The binder covers a surface of a Pseudomonas CdiI immunity protein domain-containing protein that is made largely of loops, with a few helical positions. Aromatic and aliphatic side chains lie there among several aspartates.

Target sequence: MMLKDPFLNVPFDPSLKWFIGVFDVYDREQDLGEELEKYNPNEHADREELIKNYALSLDYLSYRHKYALVEALKCCLSDKDYDFQSLFEIGEGEAASWPRSEWYNLEKPRDFLADVYQFARIIWMEDLQKASLEDPSTW

The starting minibinder has 68 residues in three helices: RLPRWQLNYILWYLYRVAERQAGEVKDPEKREAVERLAERLRQKRSEKPDYETVKEAIEEVQELIAEE

Structure prediction before any mutation:
Amino acid sequence: MMLKDPFLNVPFDPSLKWFIGVFDVYDREQDLGEELEKYNPNEHADREELIKNYALSLDYLSYRHKYALVEALKCCLSDKDYDFQSLFEIGEGEAASWPRSEWYNLEKPRDFLADVYQFARIIWMEDLQKASLEDPSTW
Amino acid sequence: RLPRWQLNYILWYLYRVAERQAGEVKDPEKREAVERLAERLRQKRSEKPDYETVKEAIEEVQELIAEE
């Protein structure tokens, strides 16, 4: 990948963690944490709200970055052995926390990311179409 | 203008970069400087950061990466 990070002069790493980083409320409990606590990520309607208004609200990414993320997500979803649960695991001693208890044992984490993929293709449609007209090797 | 939670997310991302870099540095004095930067970035996440805070953090992390 020749595409540069959106903030730093290093190669972009299209990790799926870009989609869920917003849900890490460590040191943000009194504003973001309180806002996100009202959503149960295991409830269908709440999951959609979390995805549309938070996971995909990546306004600091260019259309090329969004394309790279969607392609990485597509590849992971095609891999039946990919461990989507690991994306939501917090390591021992890691300075991280989720907004609500359900995140610590999320139901159907693969389906969560599958929904992210489906909504990204709709919400980012214009950006993804623009990127599709280009050759990523030139980026 | 980005919402405050997006500014906090950018600081979290920069903190992860600094923390990863600290794990790769072998010179004790340089590692200590990297660890201090990572700690400052973590602290800035708990403050209500503005655009200037994030801009300074980007510059600091960029300088760290460019030295090697």

All structures here are generated by a model, and the effects on binding are predicted from those structures, not measured. Each design makes substitutions in the template, meaning the best binder so far.

## Design 1: positions 46 and 62

What do S46K and Q62W do? Binder Ser46 only grazes target Asp27, while Gln62 rests against target Leu8 and Asn9 and hydrogen-bonds to the Asn9 backbone.

Result: The design is predicted to bind worse, and the start remains the template. It cannot be placed reliably on the target. Losing the glutamine's hydrogen bond is a possible cause, though the two substitutions are not separated.

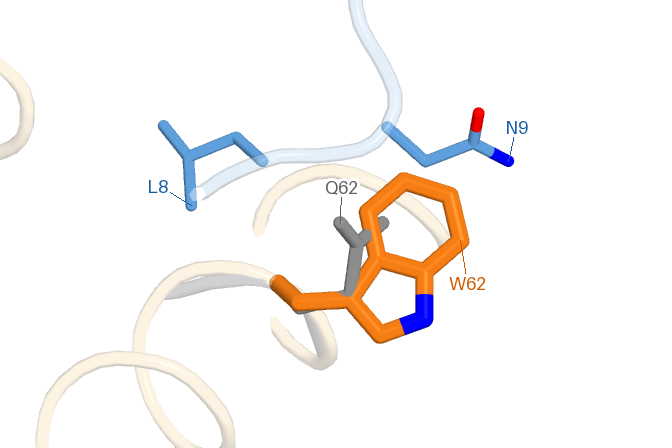
Q62W beside target Leu8 and Asn9, with the old side chain gray, the new one orange and target residues blue. Here and below, any dashes link polar atoms that lie close in one sampled model; the text goes by what most predictions agree on, which may be fewer bonds.

## Design 2: positions 2 and 62

How do L2M and Q62L fare? Binder Leu2, in the opening loop, touches target Tyr60, and Gln62 meets target Leu8 and Asn9 from helix 3.

Result: A predicted loss, with no dependable model of the complex. Leucine's side chain cannot hydrogen-bond to the target backbone, which may matter, but Met2 could also contribute.

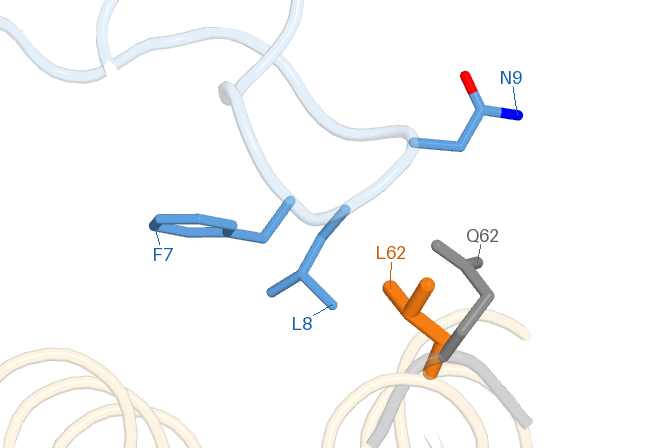
Q62L, overlaid on the template's pose, near target Phe7, Leu8 and Asn9.

## Design 3: positions 42 and 62

What about R42V with Q62M? Binder Arg42, in helix 2, brushes target Tyr26 and Asp27, and Gln62 bonds to the backbone of target Asn9.

Result: This pair scores below the template, and its placement is uncertain. Three hydrophobic replacements for Gln62 now accompany losses, suggesting that its amide is useful, although none is tested alone.

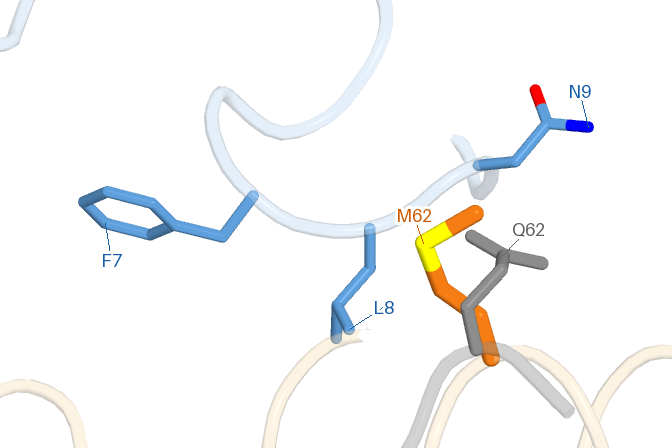
Q62M with target Phe7, Leu8 and Asn9.

## Design 4: positions 5 and 45

What follows from W5R and R45M? Binder Trp5, in helix 1, lies against target Val22, Leu32 and Ser57. Binder Arg45 hydrogen-bonds to the backbone of target Tyr26 and sits near target Arg28, another positive charge.

Result: The design is predicted to bind better and becomes the template. Arg5 forms a salt bridge with target Glu35, bonds to the Asn53 backbone and contacts Tyr54. Met45 has no lasting contact, and binder Gln6 gains a bond to the backbone of target Asp59. The gain may reflect the new charge pair, relief of repulsion, or both.

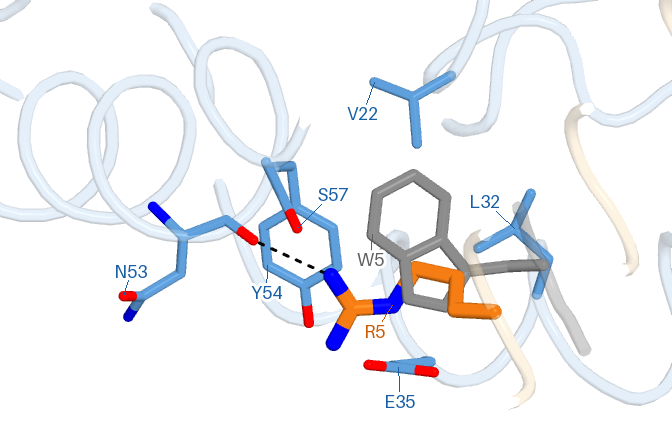
W5R among target Val22, Leu32, Glu35, Asn53, Tyr54 and Ser57.

## Design 5: positions 2 and 16

How do L2H and R16D compare with the template? Binder Leu2 touches target Asp59 and Tyr60. Arg16, in binder helix 1, forms salt bridges with target Asp24 and Glu94 and bonds to the Ala95 backbone.

Result: They score below it. Neither new residue keeps a stable contact, and binder Gln6 loses its bond to the target Asp59 backbone. Aspartate probably suits these acidic neighbours poorly, but the lost leucine contacts may share the blame.

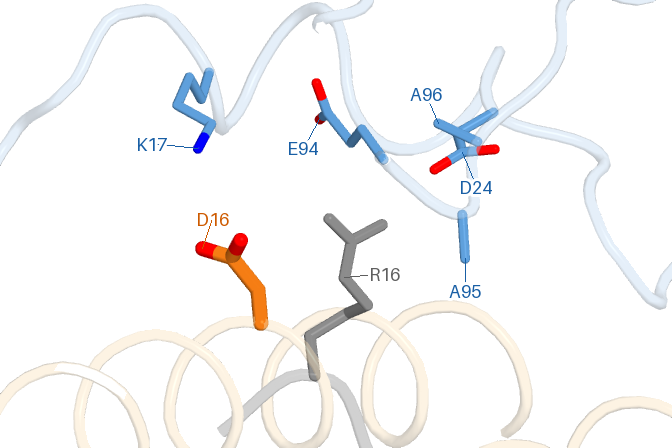
R16D with target Lys17, Asp24, Glu94, Ala95 and Ala96.

## Design 6: positions 13 and 19

What happens with Y13A and E19M, both in helix 1? Binder Tyr13 hydrogen-bonds to target Asp5 and sets its ring against Asp5, Phe7 and Trp18. Binder Glu19 has no regular partner on the target.

Result: A large predicted loss, with no trustworthy bound arrangement. The likelier cause is Ala13, which offers neither a ring nor a hydrogen-bonding side chain.

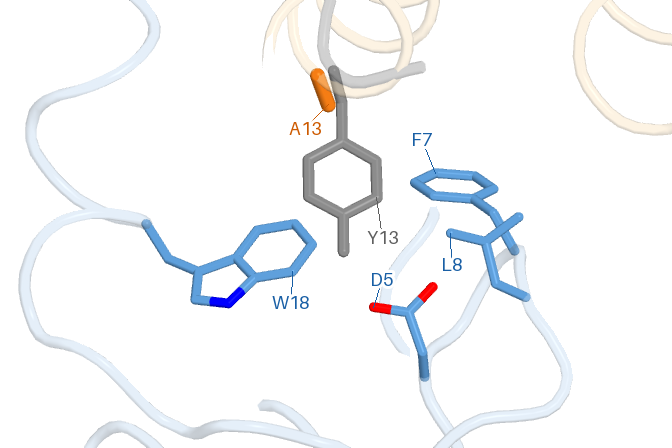
Y13A with target Asp5, Phe7, Leu8 and Trp18.

## Design 7: positions 5 and 16

What if R5Y and R16F put aromatic rings in place of two arginines? Binder Arg5 pairs with target Glu35, and binder Arg16 with target Asp24 and Glu94.

Result: The design is predicted to bind far worse, and its contacts cannot be read with confidence. Neutral rings cannot form salt bridges, which plausibly explains the loss without showing which position matters more.

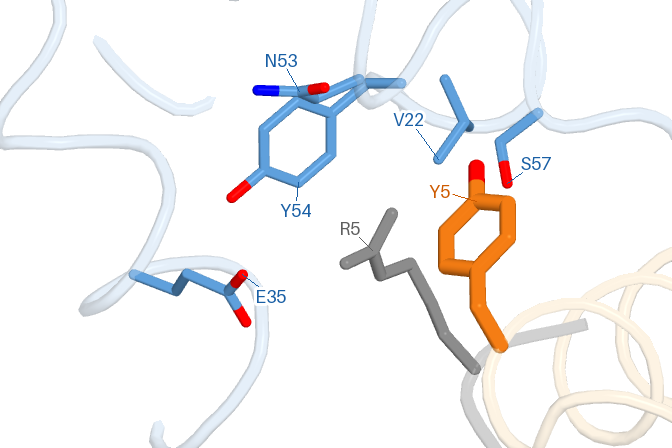
R5Y, overlaid on the template's pose, near target Glu35, Asn53 and Tyr54.

## Design 8: positions 9 and 13

How does helix 1 respond to Y9L and Y13H? Binder Tyr9 lies against target Trp18, Gly21, Val22 and Tyr60, and binder Tyr13 against target Asp5, Phe7 and Trp18.

Result: Predicted binding is about the same, so the template stays. Leu9 keeps all those neighbours but Trp18, and His13 still bonds to Asp5 and touches both target rings. Elsewhere, binder Arg20 and Arg42 gain salt bridges to target Asp13 and Asp24, while some contacts with target Asp59 and Arg28 disappear. Histidine, also a polar ring, seems able to stand in for tyrosine.

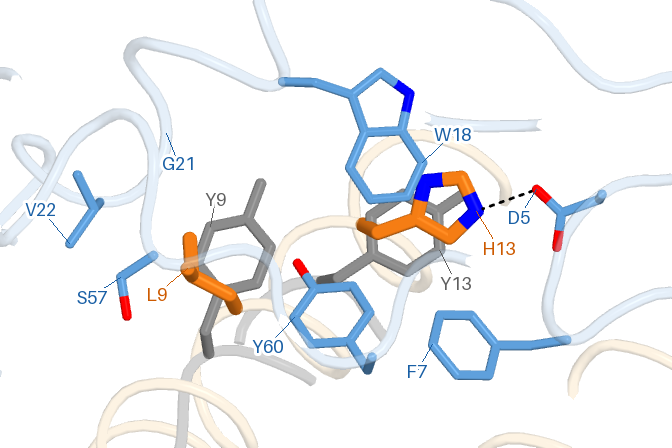
Y9L and Y13H with target Asp5, Phe7, Trp18, Gly21, Val22 and Tyr60.

## Design 9: positions 10 and 13

What do I10N and Y13K bring? Ile10, in binder helix 1, sits against target Phe7 and Tyr60, while binder Tyr13 engages target Asp5, Phe7 and Trp18.

Result: The design scores far below the template and finds no reliable placement. Lysine could in principle pair with Asp5, but both substitutions put polar groups against aromatic surface, probably at the expense of packing.

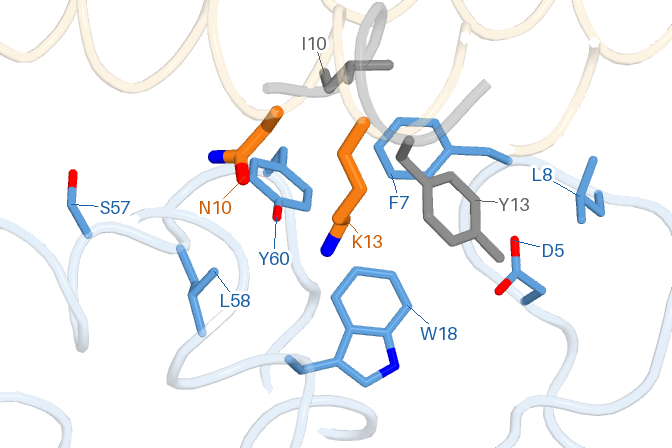
I10N and Y13K with target Asp5, Phe7, Trp18 and Tyr60.

## Design 10: positions 19 and 46

What is the effect of E19H and S46K? In the template, neither Glu19 in helix 1 nor Ser46 in helix 2 consistently touches the target.

Result: A large predicted gain, and both substitutions are carried forward. His19 makes no stable contact and Lys46 only skims target Asp27, so contacts do not explain the size of the change. A more positive binder may suit this acidic surface. The outcome also hints that Q62W was the liability in design 1.

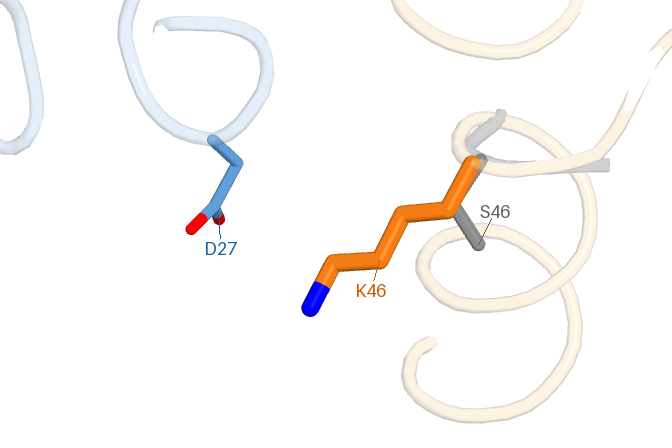
S46K near target Asp27.

## Design 11: position 10

What does I10K do alone? Binder Ile10 rests its branched side chain on target Phe7 and Tyr60.

Result: It is predicted to bind far worse, leaving the complex uncertain. Here the loss belongs to one position. Burying a charge against these rings is probably costly, and the earlier design with Asn10 fits the same need for a hydrophobic side chain.

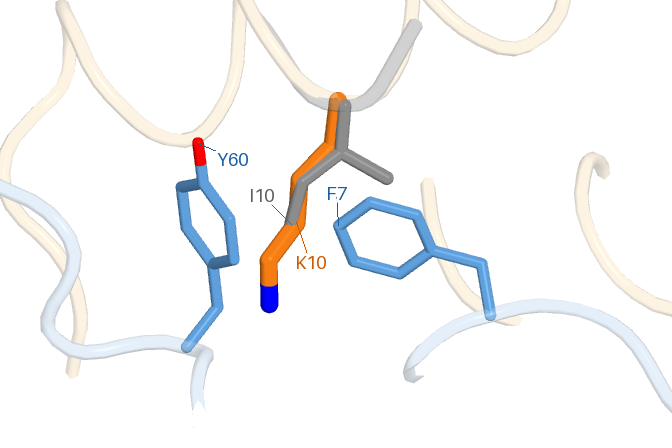
I10K with target Phe7 and Tyr60.

## Design 12: position 51

How does Y51P fare? Binder Tyr51 lies early in helix 3 and has no persistent contact with the target.

Result: The design scores above the template and replaces it. Pro51 also lacks a stable contact, so the interface offers no explanation. Proline often fits the first turn of a helix and might steady the binder's fold.

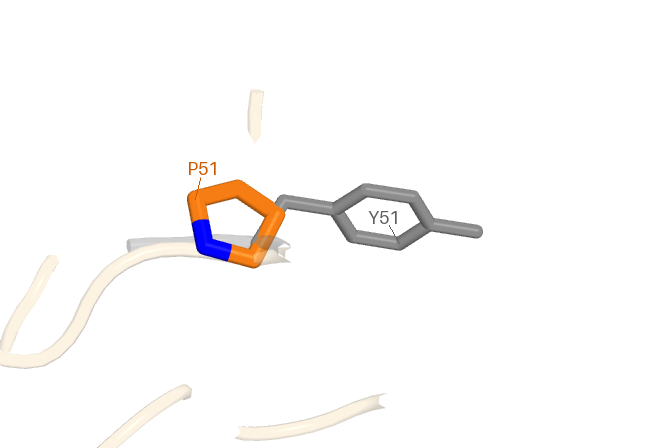
Y51P, with no target residue close enough to draw.

## Design 13: positions 9 and 12

What happens when Y9D and W12K replace two rings in helix 1 with charges? Binder Tyr9 contacts target Trp18, Gly21, Val22 and Tyr60, and binder Trp12 leans on target Asp24 and Arg28.

Result: The pair is predicted to bind better and joins the template. Lys12 lies against target Asp24 and hydrogen-bonds to the Gly21 and Asp24 backbones, while Asp9 hardly reaches target Val22 and Tyr60. Binder Asn8 picks up contact with target Arg28. Lysine's amino group suits backbone carbonyls and may drive the gain, but it is not tested alone.

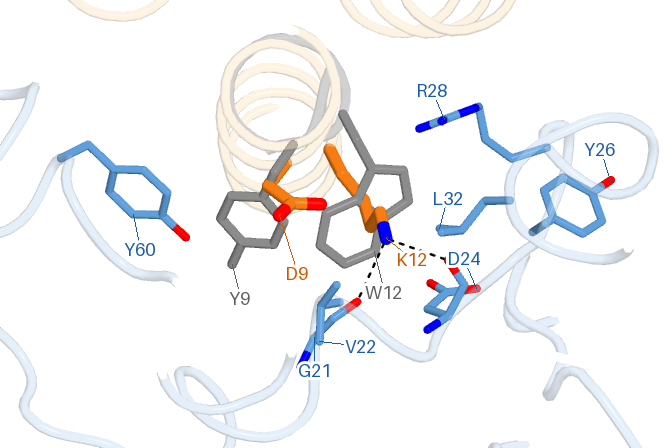
Y9D and W12K with target Gly21, Val22, Asp24, Arg28 and Tyr60.

## Design 14: positions 13 and 32

What about Y13H with E32A? Binder Tyr13 still meets target Asp5, Phe7 and Trp18, and Glu32, in binder helix 2, has no regular target contact.

Result: The design scores about level with the template, which is retained. His13 again preserves the hydrogen bond and ring contacts. Binder Arg5 adds contacts with target Arg28, Leu32 and Ser57, while binder Lys12 loses its backbone bonds, shifts that may offset each other.

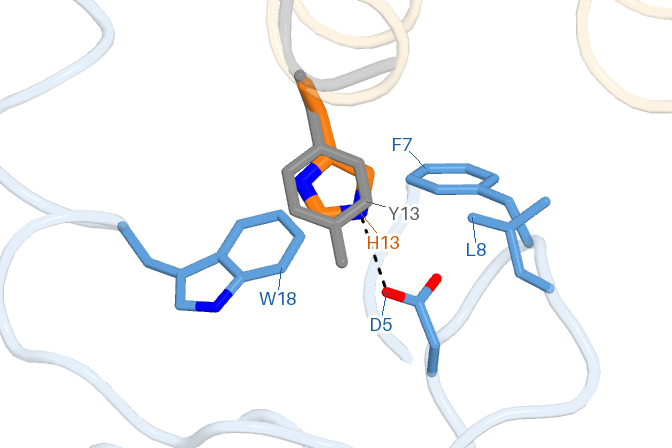
Y13H with target Asp5, Phe7, Leu8 and Trp18.

## Design 15: positions 42 and 61

What do R42T and V61I change? Binder Arg42 now forms a salt bridge with target Asp27, and Val61, in binder helix 3, touches target Leu8.

Result: A predicted loss, and neither is kept. Thr42 touches Asp27 without a charge pair, and Ile61 still meets Leu8. Binder Asp9 and Lys12 gain salt bridges with target Arg28 and Asp24, but Lys12's backbone bonds and binder Asn8's contact disappear. The missing bridge to Asp27 may contribute, though the rearrangement clouds the cause.

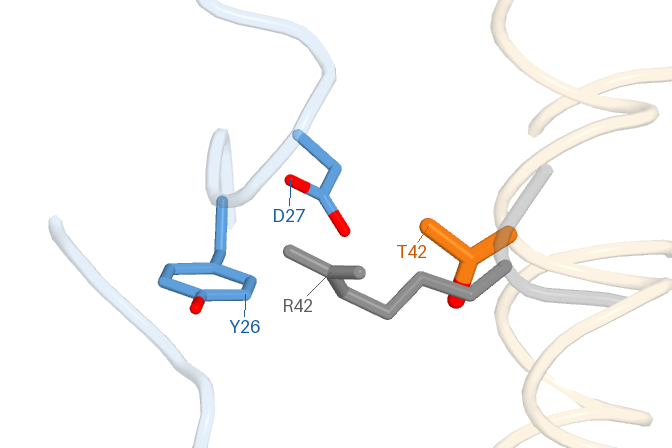
R42T near target Tyr26 and Asp27.

## Design 16: position 2

What does L2H do by itself? Binder Leu2 lies against target Asp59 and Tyr60.

Result: The design is predicted to bind worse, and the template stands. His2 holds no stable contact, and binder Gln6 loses its bonds and packing with target Asp59. New contacts, from binder Arg5 to target Ser57 and binder Tyr15 to target Ala95, apparently do not compensate. Leucine may help seat this end of helix 1.

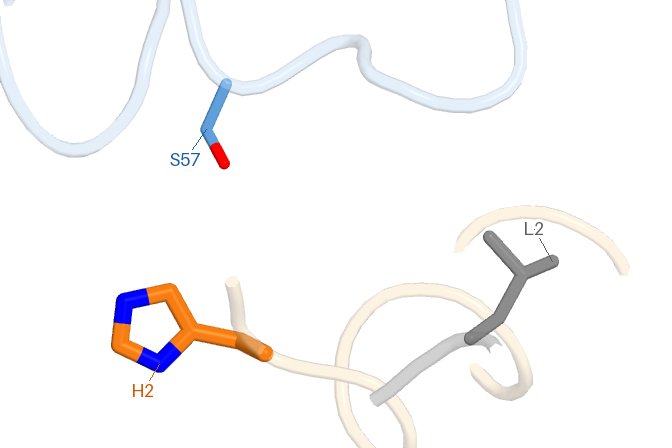
L2H near target Ser57, with the template overlaid on the new pose.

## What the target asks of a binder

The best overall is design 13, which carries W5R, Y9D, W12K, E19H, R45M, S46K and Y51P. It is predicted to bind far better than the start, and its interface is modelled with confidence.

Final sequence: RLPRRQLNDILKYLYRVAHRQAGEVKDPEKREAVERLAERLRQKMKEKPDPETVKEAIEEVQELIAEE

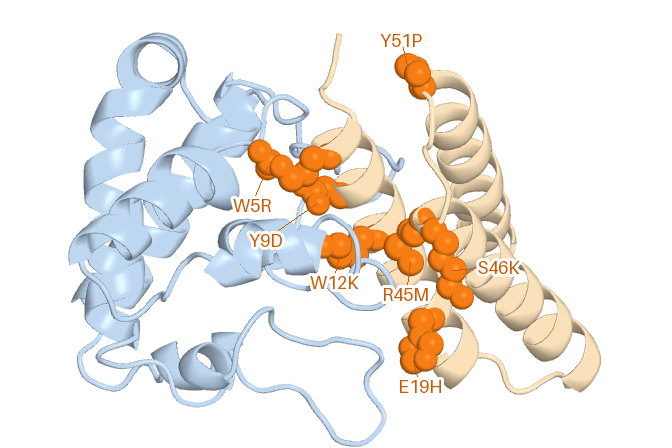
The final complex, with the target pale blue, the binder pale orange and side chains that differ from the start as orange spheres.

The predictions favor hydrophobic cover for target Phe7, Leu8 and Tyr60. Binder Ile10 has the clearest support, followed by Leu2. Binder Leu14, Val17, Ile58, Val61 and Ile65 complete this cover, though none is tested alone. Position 13 suits a polar ring, tyrosine or histidine, that bonds to target Asp5 while touching Phe7 and Trp18.

Around this core, they favor hydrogen bonds and positive charge. Binder Gln6 bonds to target Ser57 and Asp59, and binder Arg5 and Gln62 to the backbones of target Asn53 and Asn9. Binder Lys12 and Arg16 face target Asp24, while binder Arg42 and Lys46 face target Asp27. Rings at positions 9 and 12 appear dispensable, and proline is favored at 51, away from the target.

The predictions argue against lysine at 10 and histidine at 2. Less certainly, because the substitutions come in pairs, they also disfavor removing the ring at 13, making 62 hydrophobic, or giving up the positive charges at 5, 16 and 42.